The target is a carbon monoxide dehydrogenase from Sulfodiicoccus acidiphilus, and the chain used here may be a single domain of it. Its binding site combines an exposed β-strand edge with a largely hydrophobic surface between sheet and helices.

Target sequence: MGVPNFPEKVASCFPGLNSINKEGDGYKISLRLGVGPIKGDFKATMKYSEVIEGKSVTINARGTGMSSNADLTARVELNDGTPLELKWAADVKVGGVLASVGSRMMEGVANKIVDELFQCLKGKLES

Starting binder, a 65-residue minibinder: MKRTKTEEGGEKTYRFEFEAGSLEEFMEQMAEAFRELAKEDPAAAASMLLSLRNITFIFEPIRFS

Structure prediction before any mutation:
Amino acid sequence: MGVPNFPEKVASCFPGLNSINKEGDGYKISLRLGVGPIKGDFKATMKYSEVIEGKSVTINARGTGMSSNADLTARVELNDGTPLELKWAADVKVGGVLASVGSRMMEGVANKIVDELFQCLKGKLES
Amino acid sequence: MKRTKTEEGGEKTYRFEFEAGSLEEFMEQMAEAFRELAKEDPAAAASMLLSLRNITFIFEPIRFS
């Protein structure tokens, strides 16, 4: 099939993406993010585990940057019957200096980023 | 959507759980989860953004099976 790699197709939807490289059993990701008045480089690693193709996956991601850290563990399950059933559960752990940033300005910036990402992804998935 | 927040030893953990009957519904609930998290903890929201790109790739086989 000549369809391009779907992760490459959606990679352009992430603001601030600098690079993503496959490394071993996961990915090494570099981003430059602005969250309100705070800007900086953010580095992350991401790995898949407990993969059952077409059914489920566990995603582990660890990111550091801007004197903060965050760990993500997510489980996604798919039952592609009728009706279709998609289940999502995620735990996000956050530590470091940026754990308590002023809320109103940050909310506006984050909402804009989420809206742009969602619209971009929706467009790519519908085509 | 179910949201839970816990705090242990200076670390905050946010948990999100939802079910969807279509990919479109899934993406809408994911966007809502991001918006809610961004209101409370923008740094955590930034971390969660990474998971979206890999979920859509992993579930692309829905169209092929």

The binder begins with its second strand paired to the target's sheet and its two helices lying against the neighboring surface. All structures here are computed, so every effect on binding is a prediction rather than a measurement. Each mutant is built on and compared with the parent sequence, meaning the best design up to that point. Target residues are labeled as such, and all others belong to the binder.

## Mutant 1: Met30Ile and Lys39Asn

Applied to the parent sequence, Met30Ile with Lys39Asn is predicted to be binding-neutral. Both sit in helix 1. Met30 rests against target Trp88, which the shorter, branched isoleucine no longer reliably reaches, and Asn39 only grazes target Glu107, where lysine made fuller contact. A new salt bridge from Glu19 to target Lys87 may help offset these losses. Neither substitution is kept.

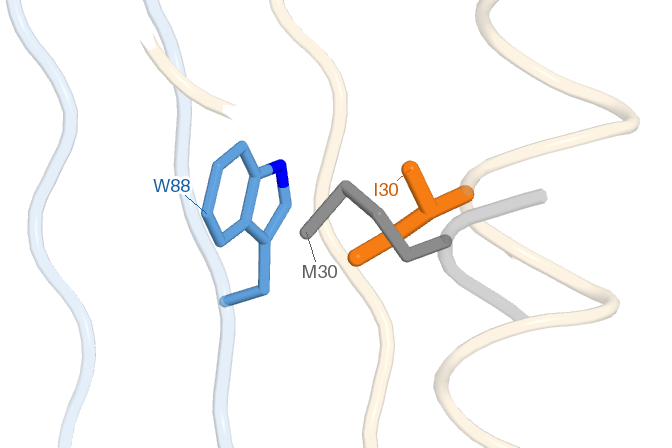
Met30Ile beside target Trp88, with the old side chain in gray, the new one in orange and target residues in blue. Dashes in these pictures mark polar contacts in a single prediction; the text goes by what most predictions agree on, which may be fewer bonds.

## Mutant 2: Glu28Ile

In the Glu28Ile mutant, the modeled interaction with the target is preserved. Glu28, in helix 1, only brushes target Phe118, and isoleucine makes no lasting contact. A hydrophobic side chain apparently offers little where it finds nothing to bury against. The parent sequence stands.

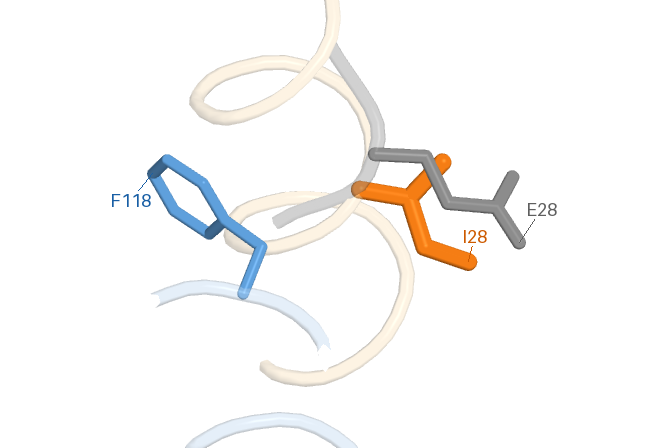
Glu28Ile near target Phe118.

## Mutant 3: Leu49Val

The predicted verdict on Leu49Val is neutral for binding. Leu49, in helix 2, leans on target Ile113, while the smaller valine just skims target Ile113 and Val114. That packing seems dispensable in this pose, but trimming it gains nothing, and leucine stays.

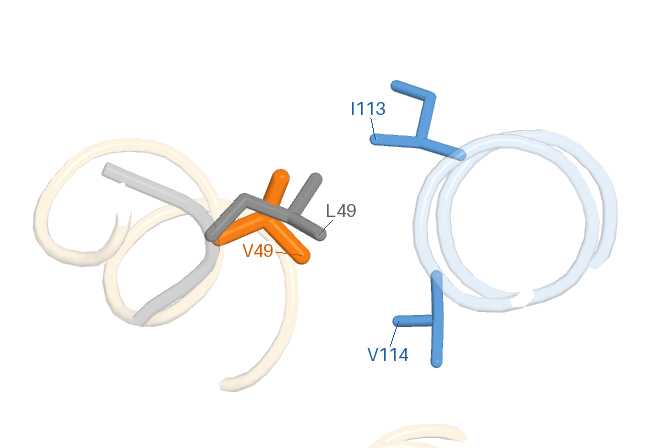
Leu49Val near target Ile113 and Val114, with the old binder overlaid on the new pose.

## Mutant 4: Asp41His and Asn54Asp

For Asp41His with Asn54Asp, we'd expect stronger binding than the parent sequence's. In the loop between the helices, His41 settles against target Val94, which aspartate scarcely reached, and a ring plausibly suits that nonpolar neighbor better than a carboxylate. In helix 2, Asp54 stays against target Met46 but loses asparagine's packing and hydrogen bond with target Tyr48. Met48 also gains contact with target Leu72. Neither substitution can be credited alone, and both enter the parent sequence.

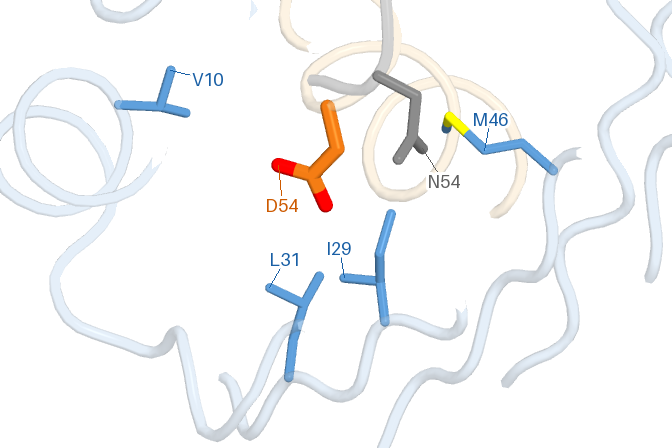
Asn54Asp among target Val10, Ile29, Leu31 and Met46, with the old binder overlaid on the new pose.

## Mutant 5: Ser51Val and Ile58Arg

The Ser51Val, Ile58Arg mutant is predicted to bind more tightly than the parent sequence. Both positions lie in helix 2. Ser51 makes only glancing contacts, whereas valine nestles against target Ile59 and Trp88, a natural setting for a nonpolar side chain. Arg58 keeps isoleucine's contact with target Tyr48 and trades target Ile59 for Val57. The pose also shifts, bringing Phe34 onto target Ile113, so the gain may be spread across the interface. Both substitutions are carried forward.

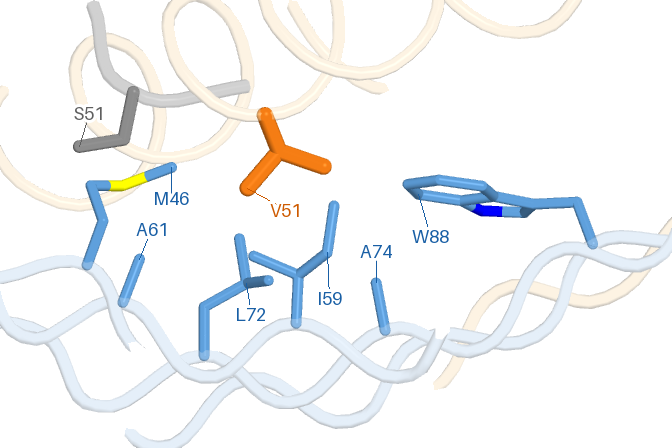
Ser51Val among target Ile59, Leu72 and Trp88, with the old binder overlaid on the new pose.

## Mutant 6: Glu24Pro and Glu60Gln

Together, Glu24Pro and Glu60Gln leave predicted binding about where it was. Proline in helix 1 removes the salt bridge from Glu24 to target Lys122. In helix 2, Gln60 keeps glutamate's contact with target Pro7 and adds target Val10. Either the salt bridge is worth little or the new packing compensates. Neither substitution is adopted.

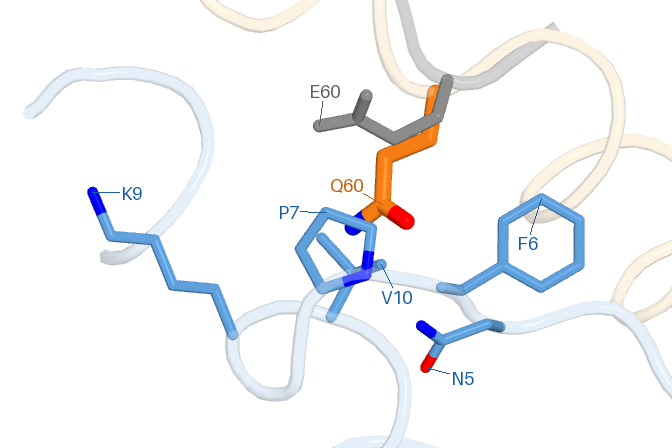
Glu60Gln near target Phe6, Pro7 and Val10.

## Mutant 7: Phe16Val and Leu49Asp

In the mutant carrying Phe16Val and Leu49Asp, the predicted interaction is greatly weakened. In the parent sequence, Phe16 pairs its backbone with target Ala90 and its ring meets target Val92, while Leu49 now lies against target Phe14, Pro15 and Leu33. The mutant cannot be placed reliably, so its contacts are unknown. Burying a charge among those nonpolar residues is a likely cost, though losing the ring may matter too. Both substitutions are dropped.

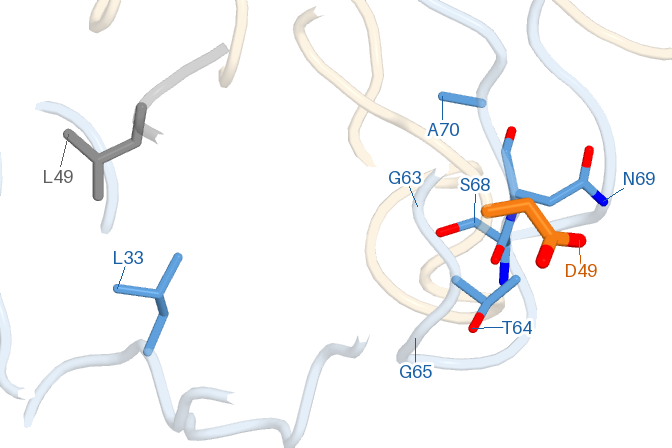
Leu49Asp near target Leu33, Thr64 and Ser68, with the mutant overlaid on the earlier pose.

## Mutant 8: Val51Leu

Val51Leu is computed to be destabilizing for binding. Leucine retains valine's contacts with target Ile59 and Trp88 and also reaches target Leu72. However, its neighbors Leu49, Leu52 and Arg53 lose target Pro15, Phe14 and Leu17, respectively. The larger side chain probably props helix 2 away from the opposite side of the site. Valine is retained.

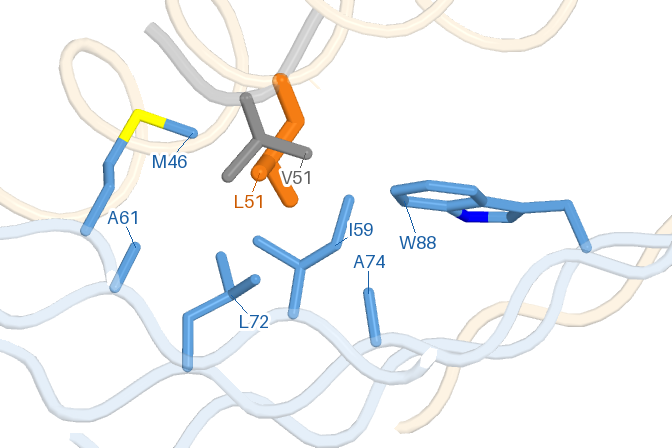
Val51Leu among target Ile59, Leu72 and Trp88.

## Mutant 9: Glu19Ser and Ala31Leu

With Glu19Ser and Ala31Leu, binding is expected to be on par with the parent sequence's. On strand 2, Ser19 exchanges glutamate's packing against target Lys87 for a hydrogen bond to target Glu85. In helix 1, Leu31 adds target Leu117 to alanine's contacts with target Val114 and Phe118, but Met27 loses target Phe118. The extra bulk may simply redistribute the packing. The parent sequence is unchanged.

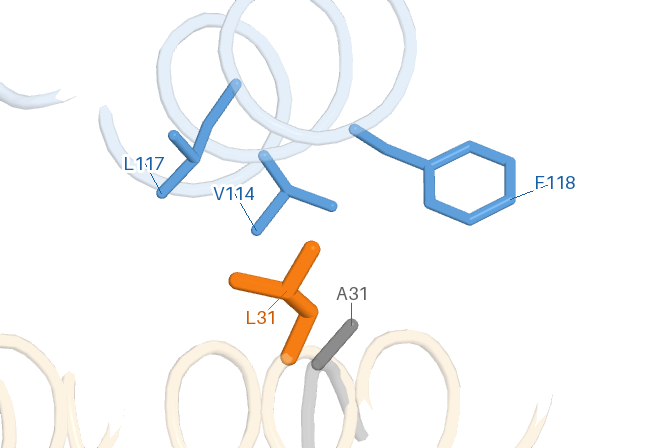
Ala31Leu against target Val114, Leu117 and Phe118.

## Mutant 10: Tyr14Leu and Ala38Arg

The Tyr14Leu, Ala38Arg mutant is predicted to bind far less tightly than the parent sequence. Leu14 keeps the strand's backbone hydrogen bond to target Val92 but lacks tyrosine's contact with target Val94. In helix 1, Ala38 hardly meets the target, whereas arginine presses against target Ala110 and Val114. Phe34 loses target Ala110 and Ile113, suggesting that arginine crowds it, although the missing tyrosine could also contribute. Neither is kept.

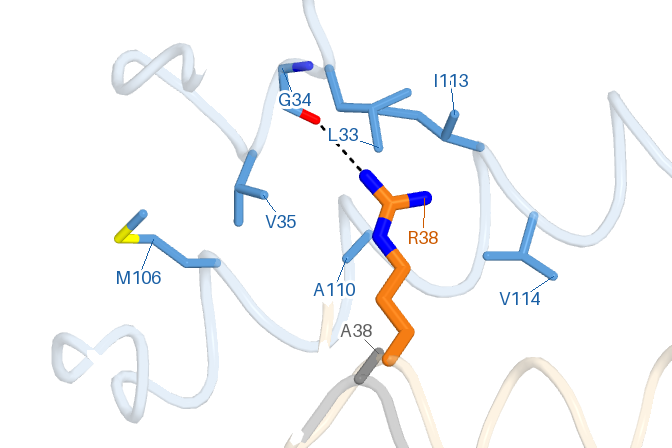
Ala38Arg near target Met106, Ala110, Ile113 and Val114.

## Mutant 11: Arg15Ala and Phe26Tyr

Applied to the parent sequence, Arg15Ala with Phe26Tyr strongly disfavors binding in the model. Alanine removes the salt bridge from strand 2 to target Asp91. In helix 1, Tyr26 keeps phenylalanine's contact with target Leu86 but loses target Trp88, perhaps because its hydroxyl fits poorly in nonpolar surroundings. Either loss could explain the result, and both substitutions are discarded.

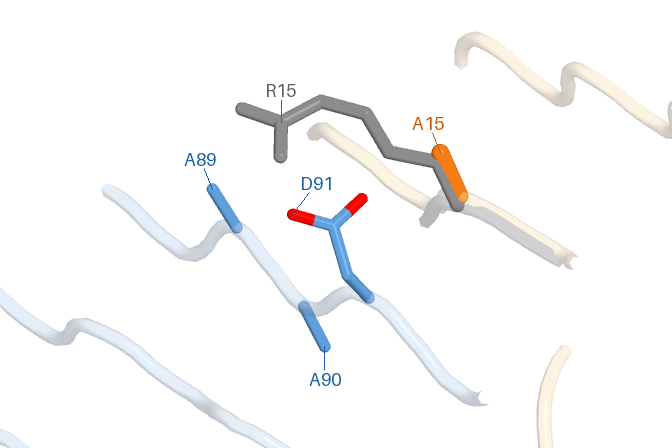
Arg15Ala beside target Ala89, Ala90 and Asp91.

## Mutant 12: Ala43Lys and Arg53Trp

In the Ala43Lys, Arg53Trp mutant, the computed interaction is much weaker. Ala43, early in helix 2, tucks against target Phe42, Thr64, Ser68 and Asn69, with a backbone hydrogen bond to that serine. Lysine gives all this up and meets only target Met66. Trp53 reaches more widely than arginine, adding target Phe6, Val10, Ile20 and Leu121, yet Phe16 and Phe34 lose packing. Either bulky replacement may unseat the binder, and neither is kept.

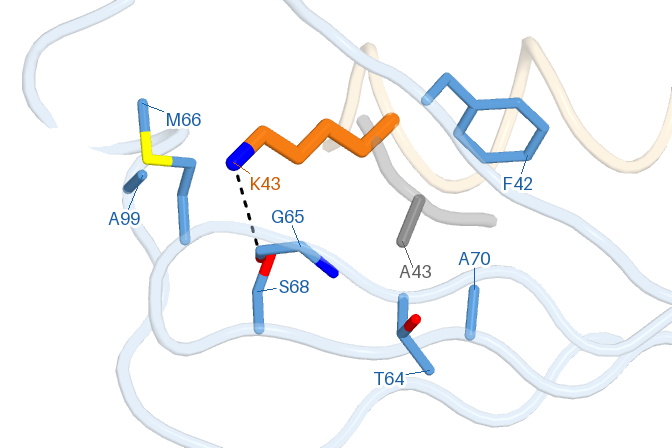
Ala43Lys near target Phe42, Thr64, Met66 and Ser68.

## Mutant 13: Gly21Ser

Gly21Ser comes out neutral for predicted binding. In the loop after strand 2, glycine and serine alike only graze target Leu84, so the position seems peripheral. Arg35 loses its hydrogen bond to target Asn111 at no evident cost. Glycine stays.

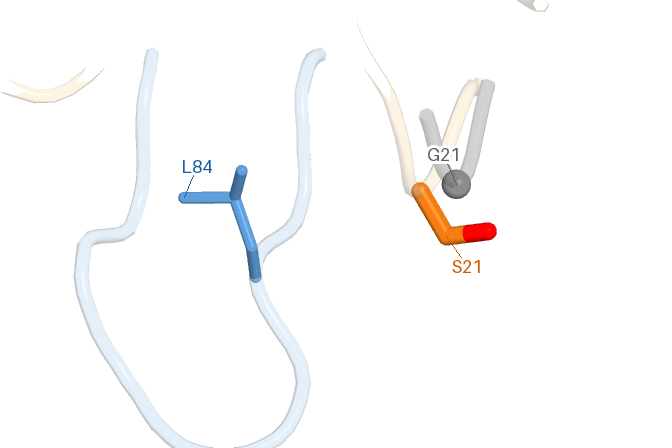
Gly21Ser near target Leu84.

## Mutant 14: Ala31Met and Arg58Met

For Ala31Met with Arg58Met, we'd expect far weaker binding than the parent sequence's. Met31 holds target Phe118 but loses target Val114, and Met58 keeps target Val57 while exchanging target Tyr48 for Ile59. The pose shifts, and Phe16 and Phe34 lose packing. Since Leu31 was tolerated, size at position 31 is an unlikely explanation by itself. Losing Arg58 may matter, but it is not tested alone. Both substitutions are dropped.

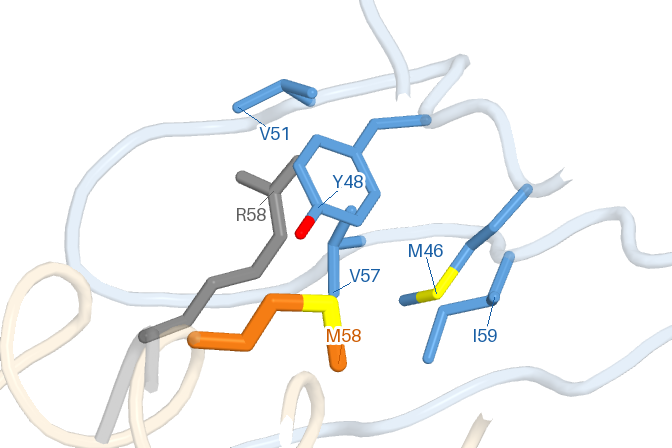
Arg58Met near target Tyr48, Val57 and Ile59.

## Mutant 15: Glu19Asp and Lys39Thr

The Glu19Asp, Lys39Thr mutant is expected to bind much as the parent sequence does. Asp19 loses the packing against target Lys87 and sits near the like charge of target Glu85. Thr39 keeps lysine's contact with target Glu107 and adds target Met106. Both positions again appear permissive, and the parent sequence stands.

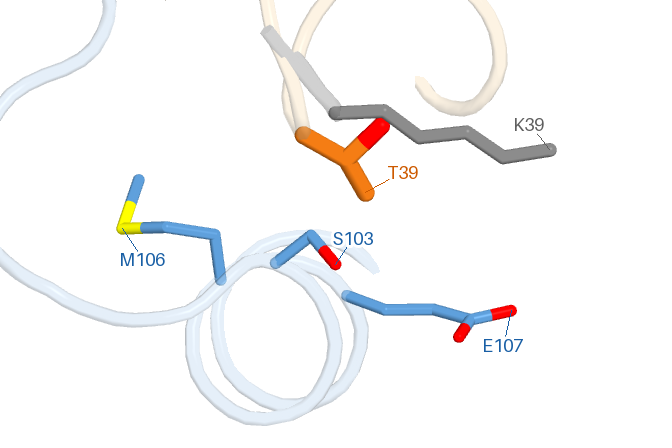
Lys39Thr near target Ser103, Met106 and Glu107.

## Mutant 16: Arg63Leu

Applied to the parent sequence, Arg63Leu is predicted to favor binding. Arg63, at the far end of helix 2, only brushes target Leu84. Leucine's contacts are also light, but extend to target Leu78, Leu86 and Leu125. Meanwhile Thr56 and Phe57 gain target Val10, and Asp54 gains target Ile59. Removing a charge beside this leucine cluster may let the helix seat better. Leu63 joins the parent sequence.

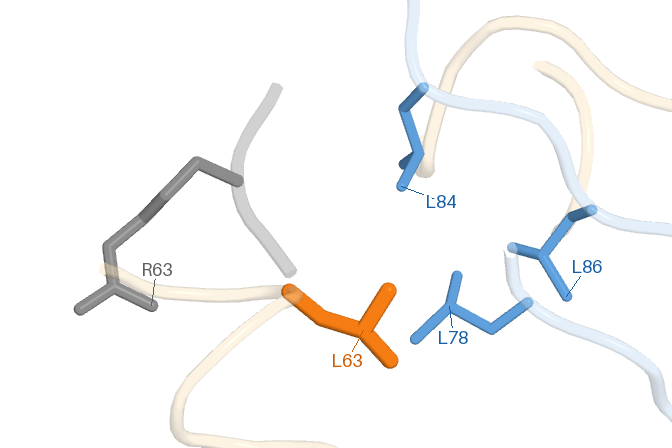
Arg63Leu near target Leu78, Leu84 and Leu86, with the old binder overlaid on the new pose.

## Mutant 17: Glu19Val and Ala31Phe

With Glu19Val and Ala31Phe, the modeled interaction is preserved. Val19 removes the like-charge pairing with target Glu85 and lies against target Glu85 and Lys87. Phe31 extends alanine's contact with target Val114 to target Leu117 and Phe118. Both look helpful, so the contacts do not explain the lack of gain. Neither is adopted.

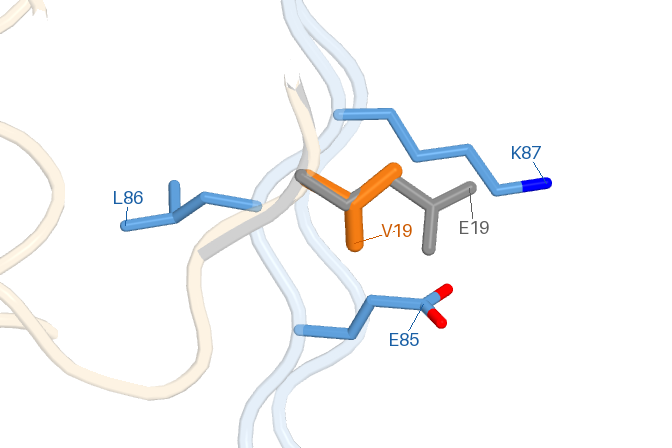
Glu19Val beside target Glu85, Leu86 and Lys87.

## Mutant 18: Ile62Arg

The predicted verdict on Ile62Arg is destabilizing for binding. Ile62, late in helix 2, rests on target Gly54, Leu78 and Asp80. Arginine still meets the glycine and leucine, and adds a hydrogen bond to the backbone of target Gly54 and a salt bridge with target Asp80. However, Asp54 and Ile55 lose target Ile59, and Phe64 loses target Leu121. The polar gains apparently fail to repay the disturbed packing, and isoleucine stays.

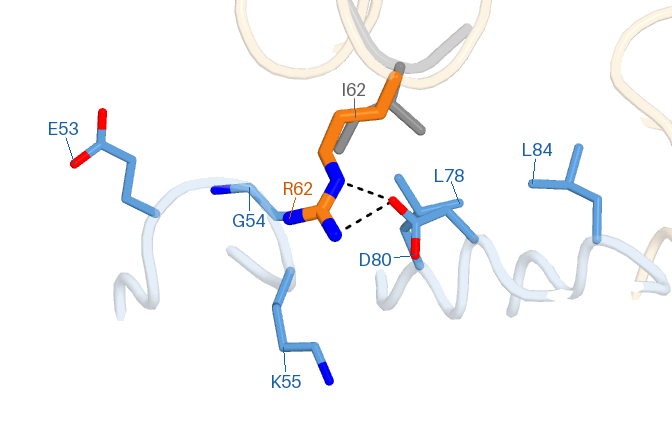
Ile62Arg near target Gly54, Leu78 and Asp80.

## Mutant 19: Ala20Met and Glu24Leu

For Ala20Met with Glu24Leu, we'd expect weaker binding than the parent sequence's. Met20 spreads over target Asn79, Glu85, Leu86 and Lys87, while alanine's backbone hydrogen bonding to target Leu86 passes to Gly21. Leu24 reaches target Leu125, whereas glutamate now only skims target Phe118 and Lys122. Glu17 and Glu19 lose their packing, suggesting a disturbed strand pairing, though neither substitution is isolated. Both are dropped.

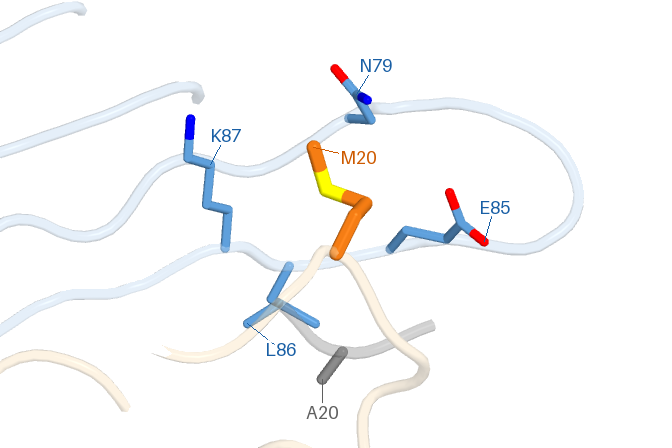
Ala20Met near target Asn79, Glu85, Leu86 and Lys87, with the old binder overlaid on the new pose.

## The resulting design

The best design overall is mutant 16, which carries Asp41His, Ser51Val, Asn54Asp, Ile58Arg and Arg63Leu. Its interface is modeled with confidence, and it is predicted to bind far better than the starting binder.

Final sequence: MKRTKTEEGGEKTYRFEFEAGSLEEFMEQMAEAFRELAKEHPAAAASMLLVLRDITFRFEPILFS

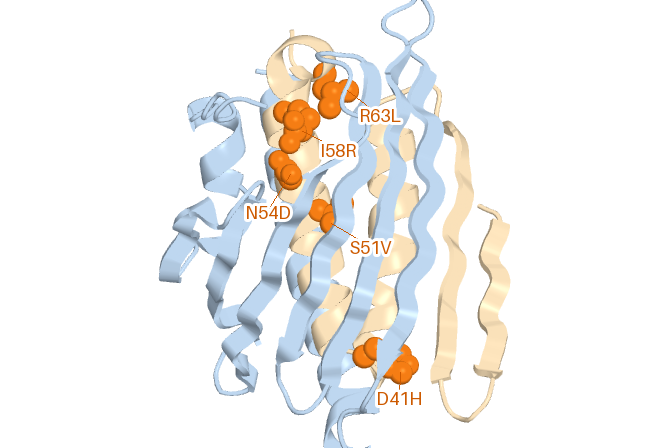
The whole final complex, with the target in pale blue, the binder in pale orange and side chains that differ from the start as orange spheres.

## What the target wants

The predictions favor a binder strand, here residues 12 to 20, whose backbone pairs with target Leu86, Trp88, Ala90, Val92 and Val94. It carries aromatic rings at 14, 16 and 18, and Arg15 opposite target Asp91. Helix 1 supplies nonpolar side chains, with Phe26 against target Trp88, Met27 against target Phe118, and Phe34 against target Ala110, Ile113 and Val114. His41 follows, beside target Val94.

In helix 2, the models favor a close nonpolar fit: valine rather than leucine at 51 against target Ile59 and Trp88, isoleucine rather than arginine at 62, and leucine rather than arginine at 63. Leu49, Leu50, Ile55, Phe57, Phe59 and Phe64 extend this surface. Asp54 and Arg58 flank target Tyr48, with the aspartate hydrogen-bonded to it in the final model. Positions 19, 21, 28 and 39 tolerate the substitutions tried.

On the evidence of paired substitutions only, the predictions argue against long side chains at 20, 38 and 43, tryptophan at 53, a charge at 49, and replacing Tyr14, Arg15, Phe16, Phe26 or Arg58. More generally, they disfavor gaining a local contact at the expense of the surrounding packing.